# Designing a nanobody against a Gcp-like domain-containing protein

The target is a Gcp-like domain-containing protein from Candidatus Gottesmanbacteria.

Target sequence: MILYLDTAKRDEVKVSLKSAEGQVREKTAERGFSSQALLGVIEDLLGEAGVKISDLKGIEFFRGPGSYTGLKVGATVANTLGWFLKIPVNGQKNKIVLPDYE

Starting nanobody, numbered sequentially along the chain: QVQLVESGGGLVQPGGSLRLSCAASGFTISDYRMGWYRQAPGKQRELVARFLSFGRTYYADSVKGRFTISGDNAKNTVYLQMNSLKPEDTAVYYCNAYEKFSLLFPGDPPYWGQGTQVTVSS

Predicted complex (target, then binder):
């Protein structure tokens, strides 16, 4: 199971769960401009889908283009979870993945 | 010491209403994600309603517009108002709580009540 985060827009966040067979569930929520807010939406998605945090094999986040503040939050949350769970972020192991601000 | 005690279940005719209560002790409900599940005989337990982040609420499609989750922090109690009840709503209803962010990070396991039976029959 892969967790996908898209925080490029100021007005909304999109989080989704994907398996080898395709997308399992997606959640769009009104803007999340803090890491706490994004973590809440992620938790809501996992709880609704009945997916355990240990089922995640990787995290992906949209690197840009988009809102500077939104991309920063998405990258921060993705890298923090990836480090804590010891799983790849955007396919990168043991490496912080930066947003593409340009 | 942590307890969730459901009440308000019973037998009701189709189209009727019931209000379930879940009284919590040993923790403060505002620190938790409170929700309601149900399990019909021979079926898997399903999420019916839950408080979500940012004051949002989740409802299963089968109950949208008929069921309402609410809370009273002063009484440390969560409610499920069930209107326009149908025979397919017959199930044991469980109150559930997990600490905010405990699905993402190590913490206490979720708490469950004992369940209250709701039976809708003509």
């Amino acid at each position: 199971m892969i967790l996908y985060l898209d925080t490029a827009k100021r007005d909304e966040v999109k989080v989704s769960l994907k398996s080898a067979e395709g997308q399992v569930r997606e959640k769009t929520a009104e803007r999340g401009f803090s890491s706490q807010a994004l973590l809440g939406v992620i938790e809501d998605l996992l709880g609704e889908a009945g997916v355990k945090i240990s089922d995640l094999k990787g995290i992906e986040f949209f690197r840009g283009p988009g809102s500077y503040t939104g991309l920063k939050v998405g990258a921060t949350v993705a890298n923090t979870l990836g480090w804590f769970l010891k799983i790849p972020v955007n396919g990168q192991k043991n490496k912080i993945v930066l947003p593409d601000y340009e | 010491q942590v307890q969730l005690v459901e009440s308000g279940g019973g037998l009701v005719q189709p189209g009727g209403s019931l209000r379930l209560s879940c009284a919590a002790s040993g923790f403060t409900i505002s620190d938790y994600r409170m929700g309601w599940y149900r399990q019909a005989p021979g079926k898997q337990r399903e999420l019916v309603a839950r408080f979500l982040s940012f004051g949002r609420t989740y409802y299963a499609d089968s109950v949208k517009g008929r069921f309402t989750i609410s809370g009273d922090n002063a009484k440390n109690t969560v409610y499920l108002q069930m209107n326009s009840l149908k025979p397919e709503d017959t199930a044991v209803y469980y109150c559930n709580a997990y600490e905010k962010f405990s699905l993402l990070f190590p913490g206490d396991p979720p708490y469950w009540g004992q369940g209250t039976q709701v039976t809708v029959s003509s």

All structures and changes in binding described here are computed predictions, not measurements.

## The binder's CDR3 and CDR2 loops

The first design makes L104W/F105W in CDR3. The starting nanobody has no reliable pose, so neither old residue has contacts to assign. The pair is predicted to weaken binding. The pose remains uncertain, leaving no structural explanation, and the starting sequence stays.

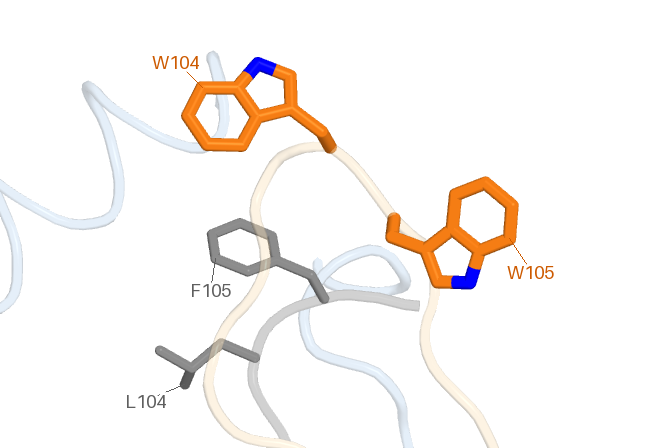
L104W/F105W, with the old binder overlaid on the new pose, old side chains gray and new ones orange; target residues, blue in other close-ups, are too distant to draw. Here and below, any dashes link polar atoms that lie close in one sampled model; a bond that most other predictions lack is treated as absent in the text.

Next, L52G removes a CDR2 side chain whose contacts are likewise unknown. Predicted affinity rises sharply, making this the best design so far. The nanobody now adopts a defined pose, with Gly52 just grazing the target's Asp44. Since glycine offers almost nothing to bind with, the likely benefit is room for neighboring residues to settle against the target.

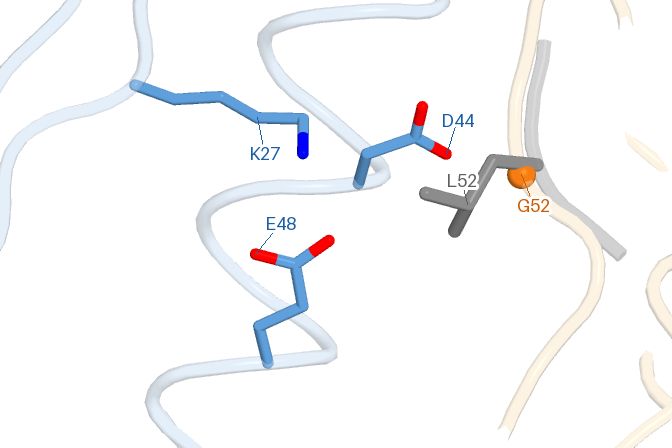
L52G with the target's Lys27, Asp44 and Glu48.

## Along the target's helix

F101L changes a CDR3 residue that rests against the target's Gln36 and Leu39 and hydrogen-bonds through its backbone to Glu43. The mutation is predicted to be neutral and is not kept. Leucine preserves the Leu39 contact and backbone bond but loses Gln36, while the binder's Leu104 picks up the target's Ile42. An aromatic ring appears dispensable here.

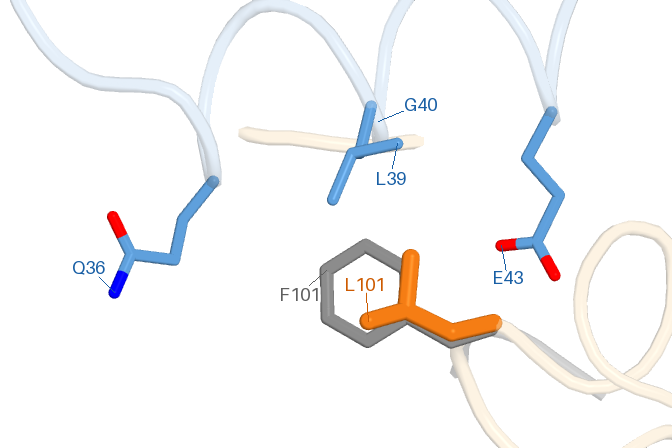
F101L with the target's Gln36, Leu39, Gly40 and Glu43.

R33H/G52H replaces Arg33 in CDR1, which brushes the target's Glu43 and Asp44, and Gly52, which grazes Asp44. This design comes out behind in the prediction and is dropped. His33 hydrogen-bonds to Glu43, His52 bonds to Asp44 and Glu48, and the binder's Arg56 gains contact with Val41. However, the binder's Ser53 loses its packing on Gly40 and its bonds to Asp44. New hydrogen bonds may not repay the disruption of existing ones.

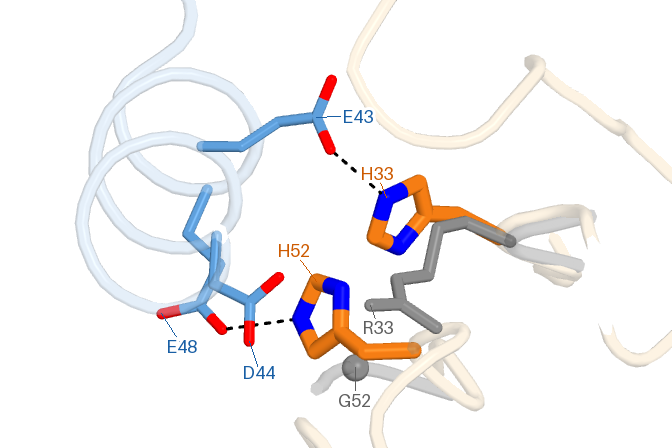
R33H/G52H with the target's Glu43, Asp44 and Glu48.

F101Y adds a hydroxyl to the ring lying against the target's Gln36 and Leu39. It is predicted to be strongly deleterious, so phenylalanine stays. No reliable pose survives. Because leucine is tolerated, a plausible reading is that this site accepts nonpolar side chains but cannot fit the extra length or polarity.

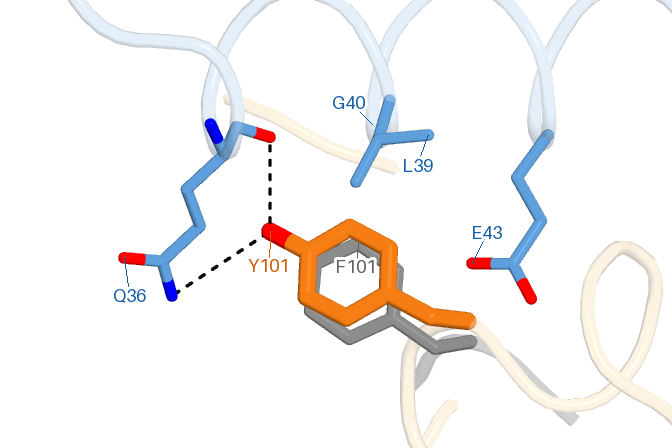
F101Y with the target's Gln36, Leu39, Gly40 and Glu43.

In F54E/E99Y/L104Q, the outgoing Phe54 contacts the target's Ala37, Glu99 skims Glu43, and Leu104 lies against Leu39 and Glu43. Predicted affinity falls steeply, and the set is discarded. The pose becomes uncertain. Polar glutamine may be a poor partner for Leu39, but the three effects cannot be separated.

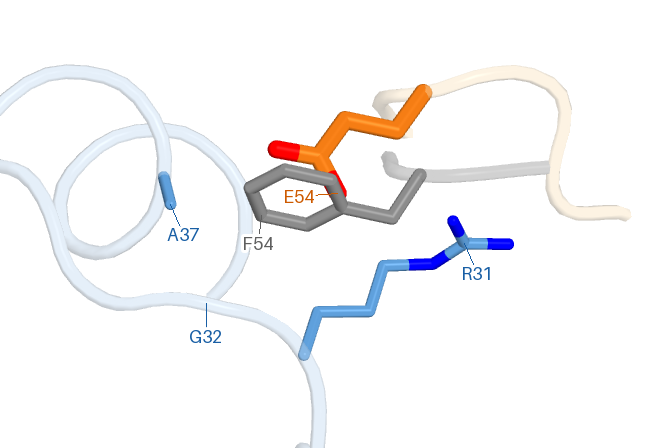
F54E with the target's Arg31, Gly32 and Ala37.

L104I/P106G alters Leu104, with its contacts to the target's Leu39 and Glu43, and Pro106, which touches Phe84. The pair is predicted to strengthen binding and joins L52G in the best design so far. Ile104 keeps the old contacts and adds the target's Ile42 and Ile53, while Gly106 makes no lasting contact. Isoleucine's branching may suit this hydrophobic patch, or glycine may let the loop relax into it.

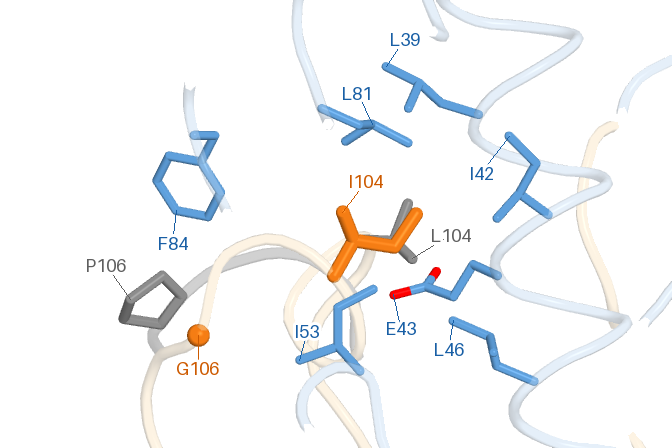
L104I/P106G with the target's Leu39, Ile42, Glu43, Leu46, Ile53, Leu81 and Phe84.

S53N/F101V/F105V touches both loops. Ser53 sits against the target's Gly40 and hydrogen-bonds to its backbone and to Asp44; Phe101 meets Gln36, Leu39 and Glu43; Phe105 covers Leu39, Leu81 and Phe84. The combination is predicted to be very harmful and is not kept. No dependable pose emerges. The valines may be too short to reach their partners, and asparagine may crowd Gly40.

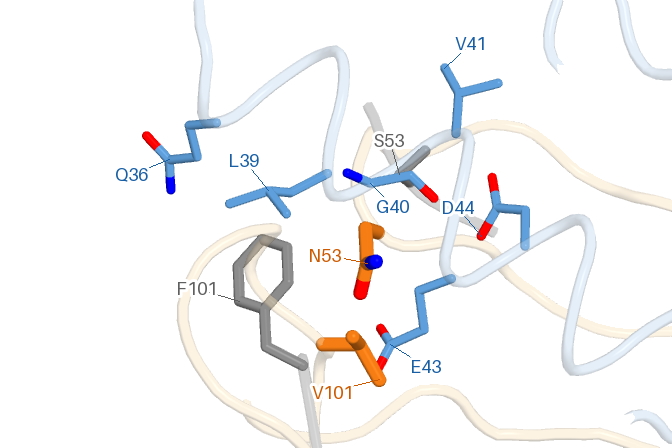
S53N and F101V, overlaid on the earlier design's pose, with the target's Gln36, Leu39, Gly40, Val41, Glu43 and Asp44.

## CDR2 and the target's charged residues

Y58F removes the hydroxyl from a CDR2 tyrosine resting on the target's Glu48. It is predicted to be harmless, with no clear gain, and the best design so far is unchanged. Phenylalanine makes the same contact, suggesting that the hydroxyl contributes little.

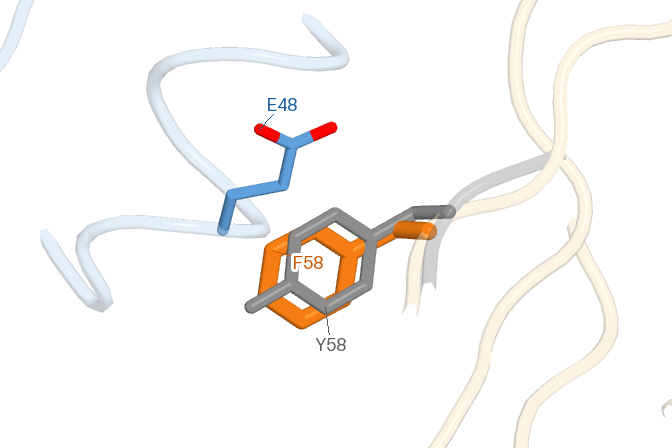
Y58F with the target's Glu48.

S53A/F54E/Y58F combines that mutation with changes to Ser53, bonded to the target's Gly40 and Asp44, and Phe54, which touches Ala37. This design comes out ahead in the prediction, and all three mutations carry forward. Ala53 gives up serine's side-chain bonds but keeps the Gly40 packing and backbone bond to Asp44. Glu54 forms a backbone hydrogen bond with the target's Arg31, whose positive charge may also favor glutamate. Phe58 stays on Glu48.

Two apparent costs are tolerated: the binder's Arg56 approaches the target's similarly charged Lys27, and Ile104 leaves the target's Ile53. Since Y58F alone is neutral, the gain probably comes from position 53, 54 or both. F54E also belongs to an earlier losing design, so a combination's outcome need not apply to each member.

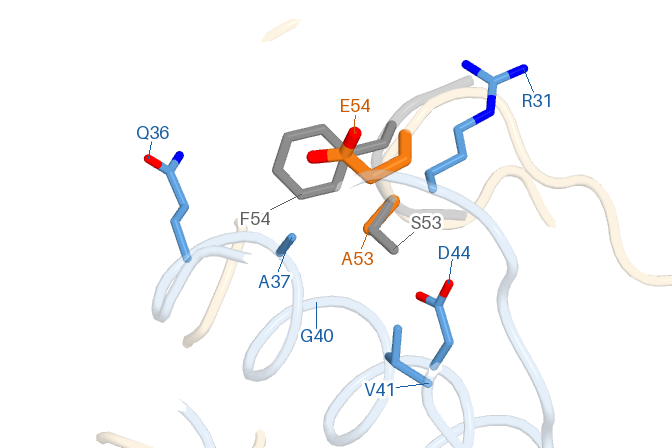
S53A and F54E with the target's Arg31, Gln36, Ala37, Gly40, Val41 and Asp44.

R56S/S102V/F105M comes next. Arg56, though near the target's Lys27, lies on Ala29 and Val41 and forms a salt bridge with Asp44. Ser102 bonds through its backbone to Glu43, and Phe105 spans Leu39, Leu81 and Phe84. The set is predicted to weaken binding greatly and is dropped. Ser56 only brushes Asp44, and Met105 retains just Phe84. Val102 keeps the backbone bond, and Ile104 regains the target's Ile53. The lost salt bridge and reduced packing are both plausible causes.

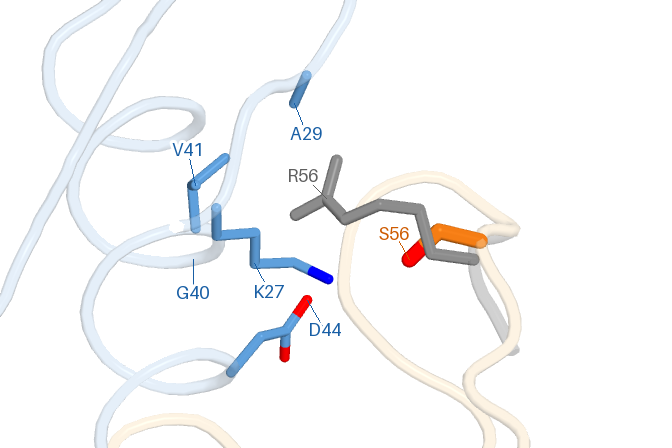
R56S with the target's Lys27, Ala29, Gly40, Val41 and Asp44.

G52D puts a carboxylate where glycine just reaches the target's Asp44. Predicted affinity drops sharply, so glycine stays. Asp52 lies close to Asp44, which loses its salt bridge with the binder's Arg56 and pairs with Arg33 instead; Ile104 again touches the target's Ile53. Charge repulsion probably adds to the cost of filling a tight space.

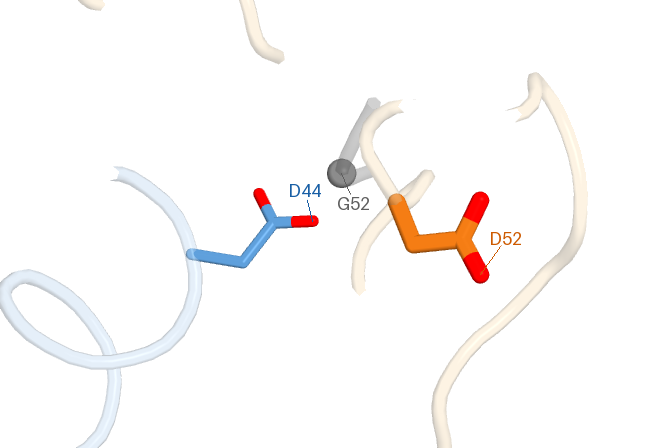
G52D with the target's Asp44.

G52T/F58Y/I104L changes Gly52 beside the target's Asp44, Phe58 on Glu48, and Ile104 against Leu39, Ile42 and Glu43. It comes out far behind in the prediction and is set aside. Thr52 makes only glancing contact with Lys27, Asp44 and Glu48, Tyr58 keeps Glu48, and Leu104 loses Ile42. The binder's Arg56 moves from Lys27 and loses its salt bridge. With the swap at 58 previously neutral, positions 52 and 104 are the likelier causes.

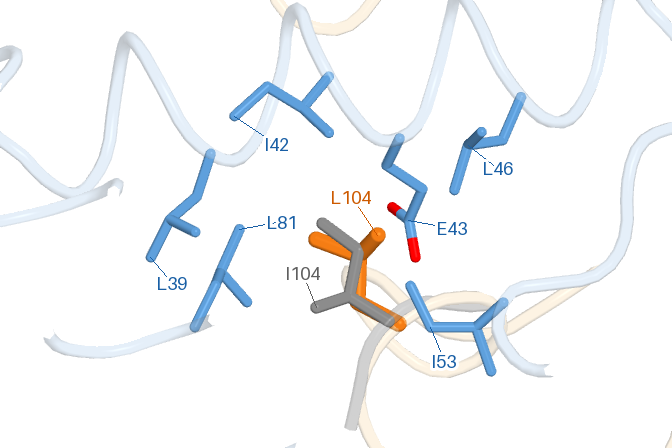
I104L with the target's Leu39, Ile42, Glu43, Leu46, Ile53 and Leu81.

## The loops around the target's Glu43 and Asp44

E54L/L103Y/F105L replaces Glu54, backbone-bonded to the target's Arg31; Leu103, which lies against Glu43 and bonds to it through the backbone; and Phe105, on Leu39, Leu81 and Phe84. The set is predicted to be highly deleterious and is not kept. Without a trustworthy pose the cause is unclear, although every design replacing Phe105 has fared worse in the prediction.

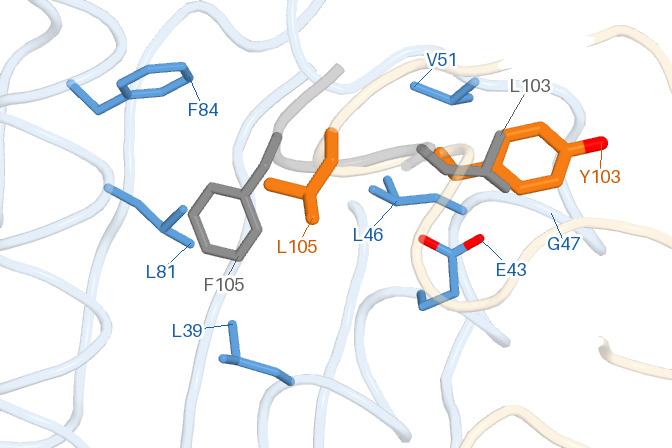
L103Y and F105L with the target's Leu39, Glu43, Leu46, Gly47, Val51, Leu81 and Phe84.

G52H/K100Y changes two residues with only light contacts, Gly52 to the target's Asp44 and Lys100 to Glu43. Predicted affinity falls, and the pair is dropped. Tyr100 still only skims Glu43. His52 hydrogen-bonds to Lys27 and presses against Asp44 and Glu48, but the binder's Arg56 leaves Lys27 and yields its Asp44 salt bridge to Arg33. Histidine again seems to gain contacts at a neighbor's expense.

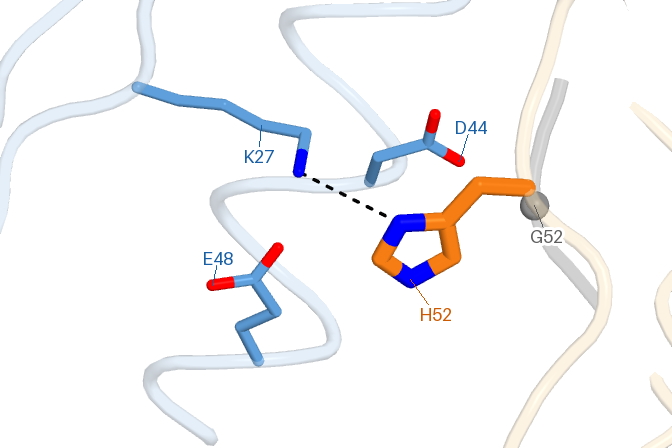
G52H with the target's Lys27, Asp44 and Glu48.

G52L/L103I restores the original leucine beside the target's Asp44 and changes Leu103, which contacts and backbone-bonds to Glu43. It is predicted to be very harmful and is not kept. Leu52 meets Asp44, Ile103 touches Glu43 and Leu46, and the binder's Arg33 and Glu54 gain packing on Glu43 and Ala37, respectively. Yet positions 102 and 103 both lose their backbone bonds to Glu43. Bulk at 52 may shift the binder, or branching at 103 may distort CDR3.

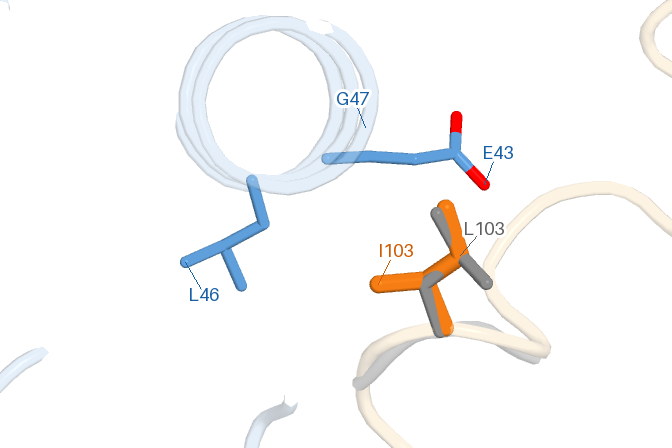
L103I with the target's Glu43, Leu46 and Gly47.

## What this target wants from a binder

The best design overall carries L52G/S53A/F54E/Y58F/L104I/P106G. It has a confidently modelled interface and is predicted to bind far better than the start.

Final sequence: QVQLVESGGGLVQPGGSLRLSCAASGFTISDYRMGWYRQAPGKQRELVARFGAEGRTFYADSVKGRFTISGDNAKNTVYLQMNSLKPEDTAVYYCNAYEKFSLIFGGDPPYWGQGTQVTVSS

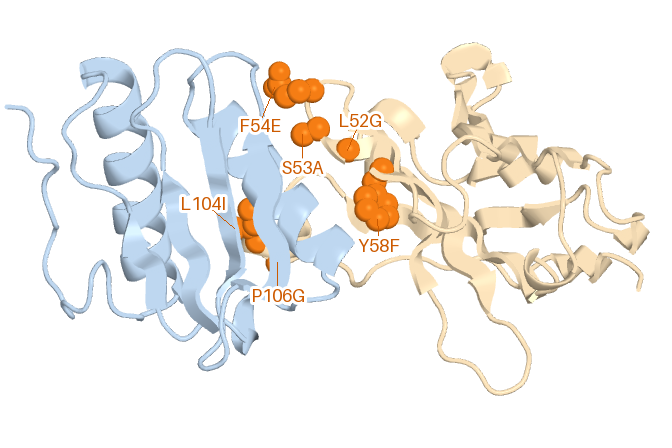
The final complex, with the target pale blue, the binder pale orange and side chains that differ from the start as orange spheres.

In CDR3, the predictions favor a backbone that hydrogen-bonds to the target's Glu43 from positions 101 to 103, with Tyr98 and Leu103 packed alongside. Hydrophobic side chains should surround the target's Leu39: phenylalanine or leucine at 101, isoleucine at 104 reaching Ile42 (favored together with Gly106), and phenylalanine at 105 extending to Leu81 and Phe84.

In CDR2, they favor glycine at 52, a small residue at 53 against the target's Gly40, glutamate at 54 near Arg31, and arginine at 56 pairing with Asp44. Either aromatic residue tried at 58 suits Glu48.

The clearest things to avoid, according to the predictions, are a side chain at 52, especially an acidic one, and tyrosine at 101. Replacing Arg56 or Phe105 also looks costly, though both were changed only in combinations. Extra contacts are not favored when they displace the existing bonds to the target's Glu43 and Asp44.